# Side-chain changes in a nanobody against a CBS domain-containing protein

The target was a CBS domain-containing protein from Gammaproteobacteria.

Target sequence: MPKSIEVREYMRTPRTVKHSATVSEAAQVIIENRVSGIVVVDDDGQLVGMLSELDCMQAIVSTVYNGGTPGAEKVKDVMTKDVAVNRPSEDIITVAAEMLKHKHRRRPIVDNGKLVGQISCRQLLRAIKDFGG

Starting nanobody, numbered sequentially: QVQLVESGGGLVRPGGSLRLSCAASGSSISKYFMGWYRQAPGKQRELVARILPDGGTYYADSVKGRFTISRDNAKNAVYLQMNSLKPEDTAVYYCNAMGFFNLLPQYWGQGTQVTVSS

This is the structural model for those sequences.
Amino acid sequence: MPKSIEVREYMRTPRTVKHSATVSEAAQVIIENRVSGIVVVDDDGQLVGMLSELDCMQAIVSTVYNGGTPGAEKVKDVMTKDVAVNRPSEDIITVAAEMLKHKHRRRPIVDNGKLVGQISCRQLLRAIKDFGG
Amino acid sequence: QVQLVESGGGLVRPGGSLRLSCAASGSSISKYFMGWYRQAPGKQRELVARILPDGGTYYADSVKGRFTISRDNAKNAVYLQMNSLKPEDTAVYYCNAMGFFNLLPQYWGQGTQVTVSS
Repeated sequence: MPKSIEVREYMRTPRTVKHSATVSEAAQVIIENRVSGIVVVDDDGQLVGMLSELDCMQAIVSTVYNGGTPGAEKVKDVMTKDVAVNRPSEDIITVAAEMLKHKHRRRPIVDNGKLVGQISCRQLLRAIKDFGG
Repeated sequence: QVQLVESGGGLVRPGGSLRLSCAASGSSISKYFMGWYRQAPGKQRELVARILPDGGTYYADSVKGRFTISRDNAKNAVYLQMNSLKPEDTAVYYCNAMGFFNLLPQYWGQGTQVTVSS
């Protein structure tokens, strides 16, 4: 039987942090889960942003330079708010093409307004690496 | 460069079947992501089915269980078996090849009309 190449077959459980969390808390989630970025949610669990390891590093370095308390920054103040998403019913080739075009390393997966997963370039690469033989 | 020519479209009653064929020339399809799209009047072109070189497939929800995509690399051809056809399946169907390299270039056939009507 041919395998399905829908996003739902390749997406992972979303790794999340609350928008009200600190950068230190978000960085710990990134490090513990060995991911390069995580999804930001509000108190109702709704997608409000994305936060990468580079976003965390930029915030910390900027705060040290300005004499603040590094890691105390609020996620909502440093996250990317304009987040492109995909649906679990899309095919991974369409998603890969979009991510390549826009230079996105990861995307949240949303179904009927609800965050249900995330997908990364690494996960897509695993799915397609053997096509060339 | 690959050239694609669709065939097998036509007029069919609801519940009927059609088999679309896509003949490719100029390059082997064995390394391409092959697909079928359709476009109904007044609507955007939509992906209907895709087949990867390793045989992995995708089907739009509206056609799952009714349509089957297949490829025959020896004949350099791709097929779409369409069963239990509905009036909503009426559209021009396009064969598509997407390259793996060079910014995912796409190649399209001319399209073949499928009309499902009483």

All structures and shifts in binding described here were predicted, not measured.

## 1. G55L and Y58H

Together, the CDR2 changes G55L and Y58H were predicted to diminish binding greatly. The nanobody's Tyr58 had rested against target Ile5, Glu6, Glu90 and Asp91 and hydrogen-bonded to the Ser89 backbone, whereas its Gly55 only grazed target Pro2. The mutant could not be placed reliably. Histidine may have covered these loops poorly, or leucine may have strained CDR2.

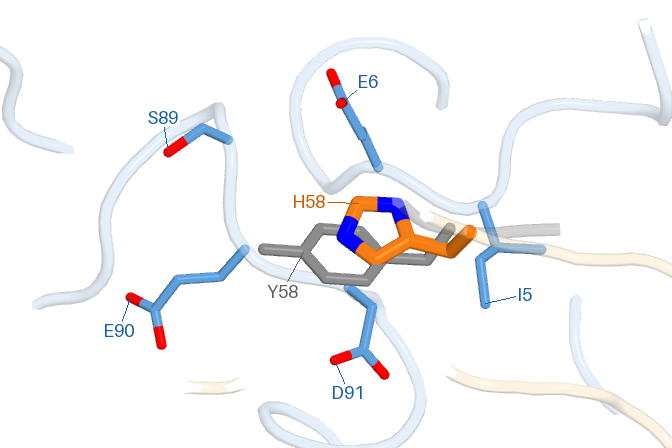
Y58H beside target Ile5, Glu6, Ser89, Glu90 and Asp91, with the old side chain gray, the new one orange and target residues blue. Here and below, any dashes link polar atoms that lie close in one sampled model; the discussion ignores those that don't recur across predictions.

## 2. K31V, L52M and T57D

Combining K31V in CDR1 with L52M and T57D in CDR2 made binding far less likely, by the model, and left the pose uncertain. Binder Lys31 had been peripheral, but Leu52 had met a hydrophobic patch of target Ile5, Ile93 and Phe131. Binder Thr57 had formed backbone hydrogen bonds with target Lys3 and Ile5, a pairing that aspartate, ill suited to extended strands, may have disturbed.

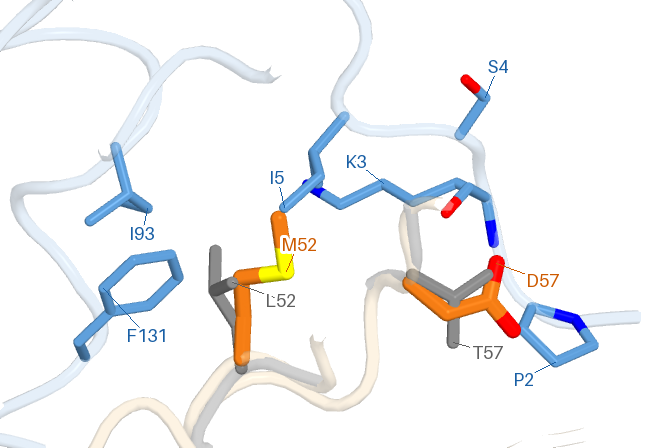
L52M and T57D, laid onto the earlier pose, near target Lys3, Ile5, Ile93 and Phe131.

## 3. F33D

F33D, in CDR1, sharply diminished predicted binding. The nanobody's Phe33 had lain against target Ile93 and Phe131, and no dependable complex emerged with aspartate. A charge beside these nonpolar residues probably meant shedding water without gaining a partner.

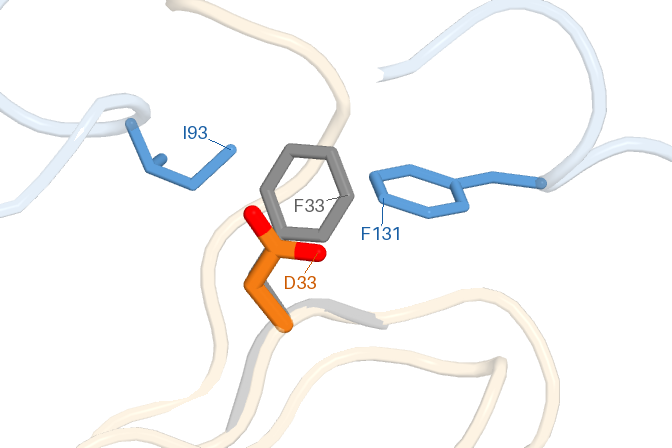
F33D, laid onto the earlier pose, beside target Ile93 and Phe131.

## 4. P53Q

The CDR2 change P53Q was predicted to boost binding and was carried forward. Proline had leaned on target Phe131; glutamine only brushed Phe131, Gly132 and Gly133, while binder Phe100 lost contact with target Ile128. These contacts did not explain the gain.

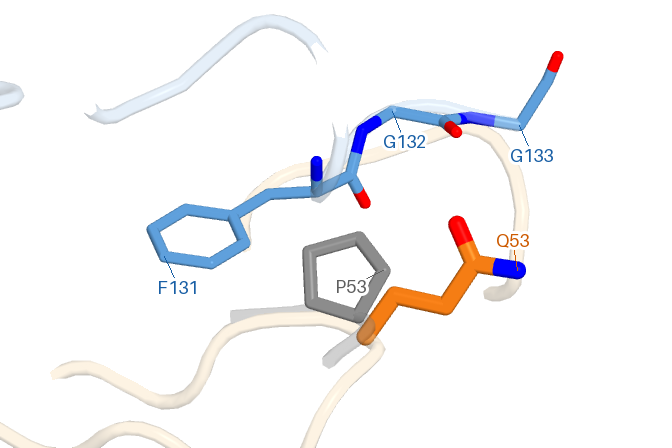
P53Q beside target Phe131, Gly132 and Gly133.

## 5. R50D

With R50D in CDR2, the nanobody was far less likely to bind, by the model, than the best design so far. Its Arg50 had formed a salt bridge with target Asp91, a hydrogen bond with Thr94 and a contact with Ile93. The mutant had no credible placement, plausibly because the shorter aspartate could not reach these partners and repelled Asp91.

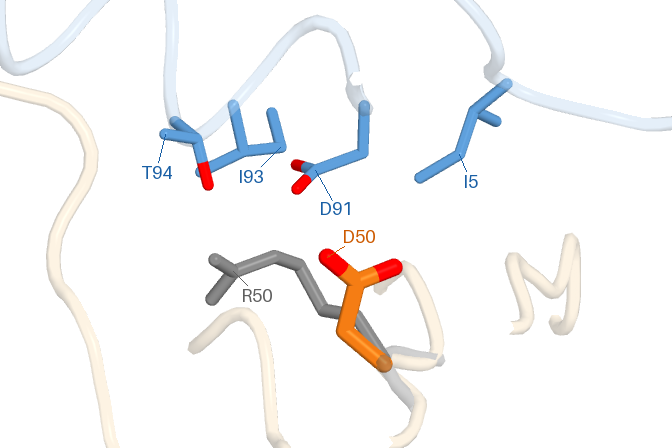
R50D, laid onto the earlier pose, near target Asp91, Ile93 and Thr94.

## 6. F33S

F33S was predicted to diminish binding severely, leaving no well-defined complex. Serine, unlike aspartate, carries no charge, so the shared problem was probably loss of the large hydrophobic ring that had covered target Ile93 and Phe131.

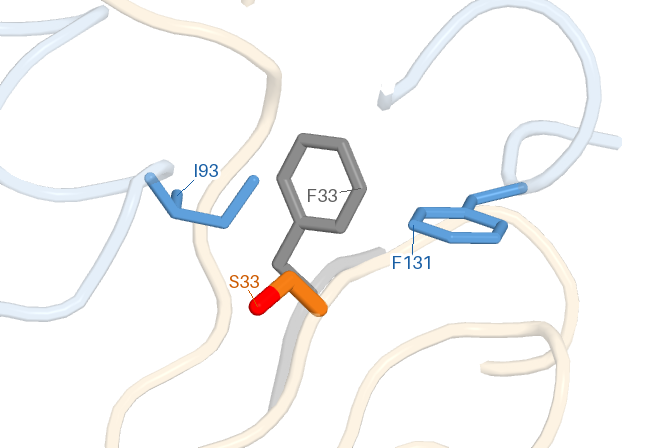
F33S, laid onto the earlier pose, beside target Ile93 and Phe131.

## 7. Q53L, D54F and Y58R

The CDR2 mutant carrying Q53L, D54F and Y58R was much less likely to bind, by the model, and its orientation was unresolved. Binder Gln53 and Asp54 had bordered target Phe131. Arginine at 58 might have seemed suited to target Glu6, Glu90 and Asp91, but it lacks tyrosine's ring. That loss may have mattered, although the three effects could not be separated.

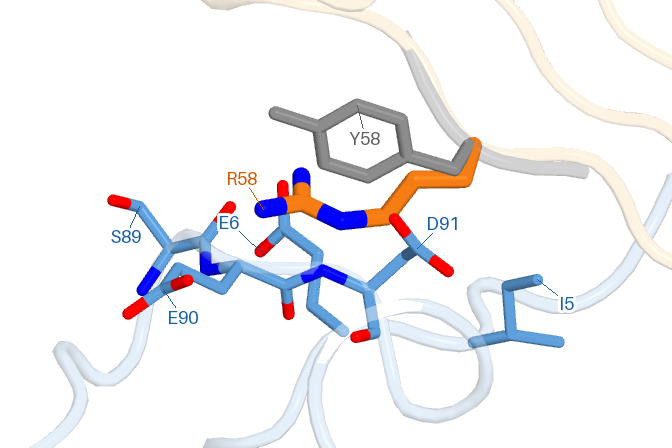
Y58R, laid onto the earlier pose, near target Ile5, Glu6, Glu90 and Asp91.

## 8. L52V and L104P

Pairing L52V in CDR2 with L104P in CDR3 boosted predicted binding, and both were kept. Valine preserved leucine's contacts with target Ile5, Ile93 and Phe131. Proline gave up contacts with Ala96, Ala97 and Leu100 on a target helix, and binder Met98 left target Ile93, but binder Phe100 gained target Ala96, Ala97 and Ile128. Either change might have helped by letting that ring settle against the helices.

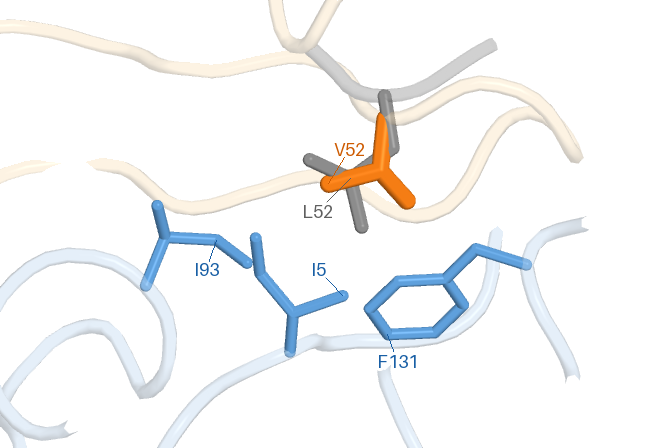
L52V among target Ile5, Ile93 and Phe131.

## 9. V52L and Q53P

The reversions V52L and Q53P were predicted to diminish binding greatly. Both positions kept their target partners, but binder Phe33 shifted from target Ile128 to Phe131, and binder Phe100 lost target Ala96 and Ala97. Since the nanobody still carried Pro104, that proline alone seemed insufficient to seat Phe100.

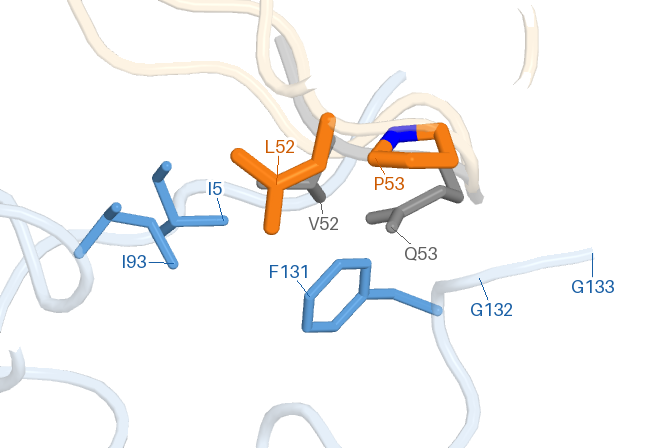
V52L and Q53P near target Ile5, Ile93 and Phe131.

## 10. D54Y, G56A and Y58W

Binding became far less likely, by the model, with D54Y, G56A and Y58W in CDR2. Binder Tyr54 touched target Asp130 and Phe131 but forfeited aspartate's salt bridge to Lys3, which binder Ala56 now contacted. Tryptophan at 58 retained tyrosine's partners and hydrogen-bonded to the target's Ser89 backbone. Elsewhere, binder Val52 lost target Ile93, and binder Phe100 lost target Ala96. The added bulk apparently could not repay the missing charge pair and hydrophobic contacts.

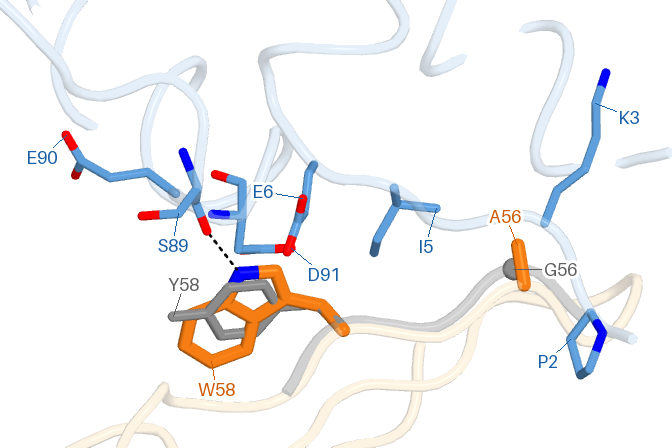
Y58W and G56A near target Lys3, Ile5, Glu6, Ser89, Glu90 and Asp91.

## 11. S30R, T57V and G99S

S30R, T57V and G99S, one in each CDR, were together predicted to boost binding, giving a new best design so far. Binder Val57 maintained the backbone hydrogen bonds to target Lys3 and Ile5 and added contact with Pro2. Valine has threonine's branched shape without its hydroxyl, which may have suited the nonpolar proline. Binder positions 30 and 99 had no persistent target contact before or after, though indirect contributions remained possible.

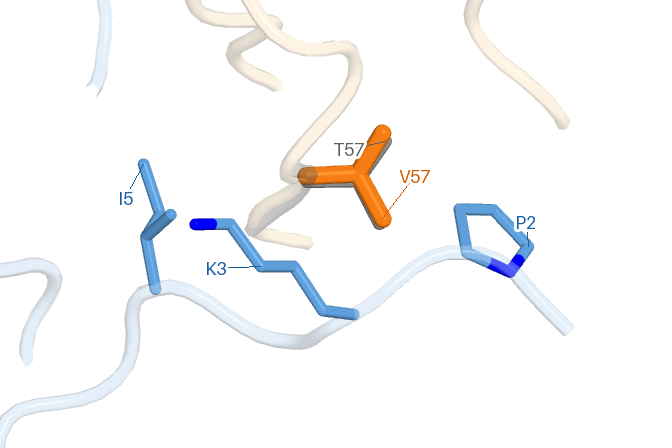
T57V beside target Pro2, Lys3 and Ile5.

## 12. Q53P and V57T

Reverting through Q53P and V57T left the nanobody less likely to bind, by the model. Threonine retained the backbone pairing but lost target Pro2. Proline touched target Phe131, Gly132 and Gly133, and binder Phe101 also reached Gly133. Extra contact with the target's flexible-looking glycine tail thus seemed to offer little compensation.

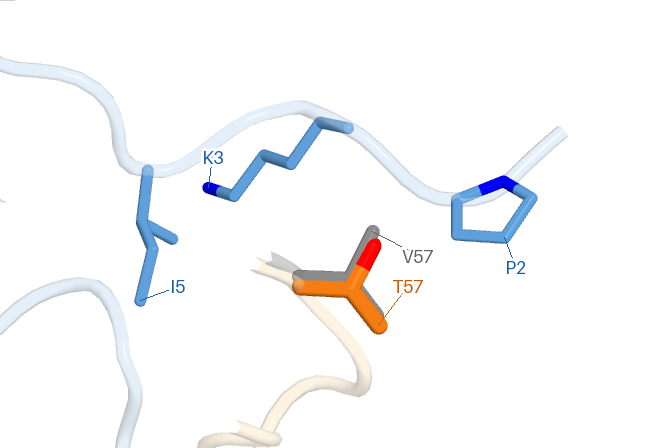
V57T beside target Pro2, Lys3 and Ile5.

## 13. R50Y, Q53W and G56M

Predicted binding diminished steeply with R50Y, Q53W and G56M, and no trustworthy arrangement was found. Tyrosine could not reproduce arginine's salt bridge to target Asp91. Tryptophan may also have crowded target Phe131, and methionine target Lys3 and Ile5, which glycine had merely skimmed.

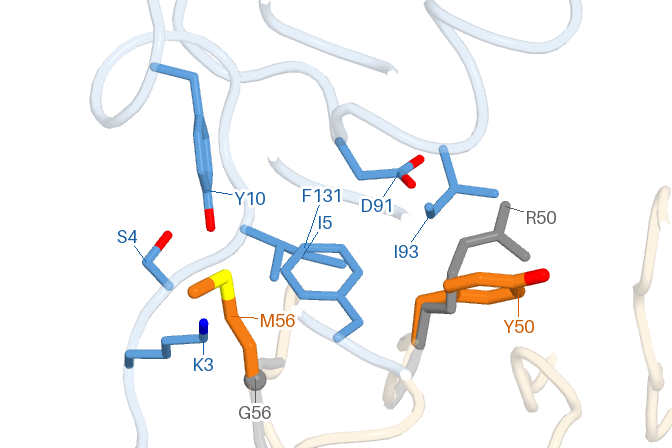
R50Y and G56M, laid onto the earlier pose, near target Lys3, Ile5, Asp91 and Ile93.

## 14. V52F, V57F and F100V

By the model, the mutant with V52F, V57F and F100V was far less likely to bind. Its position on the target was uncertain. Binder Phe100 had spanned target Ile93, Ala96, Ala97, Leu100 and Ile128, probably too broad a surface for valine. The rings introduced in CDR2 may also have overfilled the space around target Ile5.

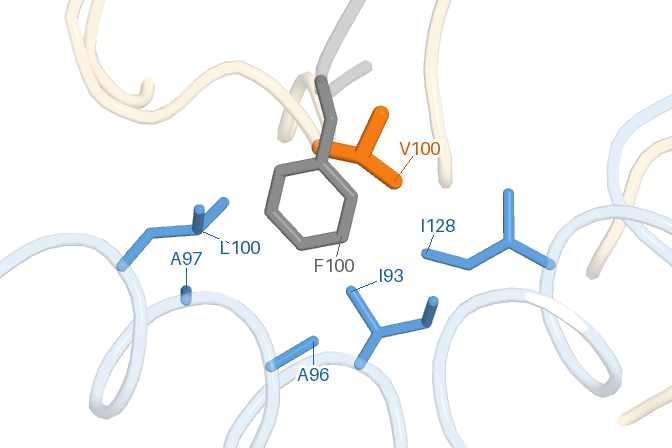
F100V facing target Ile93, Ala96, Ala97, Leu100 and Ile128.

## 15. F33G and V52I

F33G with V52I was predicted to diminish binding greatly. Glycine lost the ring's contacts with target Ile93 and Ile128, while isoleucine kept target Ile5 and Phe131 but not Ile93. Binder Arg50 and Asp54 also lost their hydrogen bonds to target Thr94 and Phe131, respectively. Given the earlier single changes at 33, removing the ring was the likelier cause.

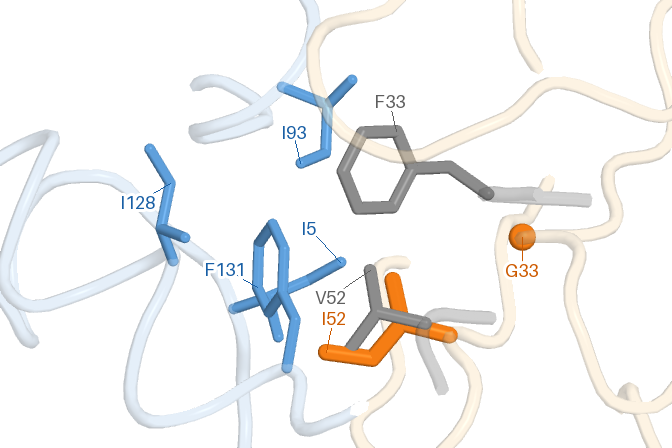
V52I and F33G near target Ile5, Ile93, Ile128 and Phe131.

## 16. G56W

G56W alone made the nanobody much less likely to bind, by the model, with no reliable bound structure. Its Gly56 had only lightly touched target Lys3 and Ile5, but sparse contact need not mean spare room. Tryptophan may have clashed with the target, or the CDR2 turn may have needed glycine's backbone freedom.

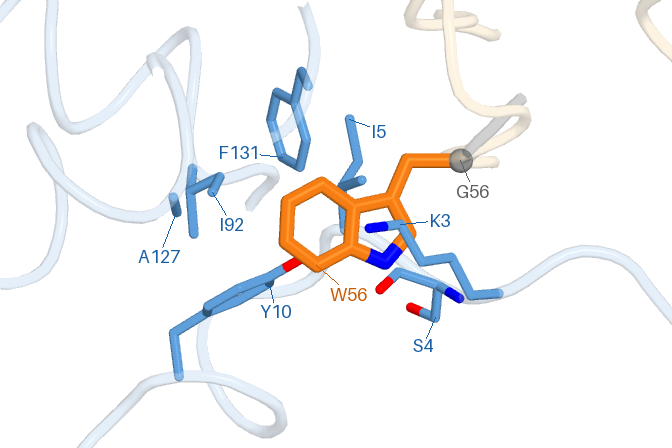
G56W, laid onto the earlier pose, near target Lys3, Ile5, Tyr10 and Phe131.

## What the predictions favored

The best design overall was mutant 11, carrying S30R, L52V, P53Q, T57V, G99S and L104P. By the model, it was far more likely to bind than the starting nanobody, and its interface was predicted with confidence.

Final sequence: QVQLVESGGGLVRPGGSLRLSCAASGSSIRKYFMGWYRQAPGKQRELVARIVQDGGVYYADSVKGRFTISRDNAKNAVYLQMNSLKPEDTAVYYCNAMSFFNLPPQYWGQGTQVTVSS

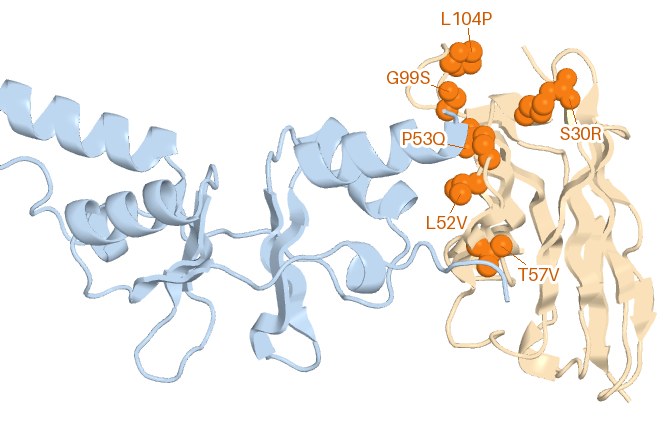
The final complex, with the target pale blue, the nanobody pale orange and side chains differing from the start as orange spheres.

The predictions favored hydrophobic cover around target Ile93, supplied by aromatic rings at binder positions 33 and 100, a compact valine at 52 and Met98. Around this core, binder Arg50, Asp54 and Lys64 paired with the opposite charges of target Asp91, Lys3 and Glu6, respectively. Binder Tyr58 lay across the target's loops, and the branched Val57 paired through its backbone with the target's N-terminal segment. Glutamine was preferred to proline at 53, for unclear reasons.

Single changes argued most clearly against a small polar residue at binder position 33, an acid at 50 and tryptophan at 56. Enlarging 52 or 57 and replacing Asp54, Tyr58 or Phe100 also appeared unfavorable, though these were tried only alongside other changes.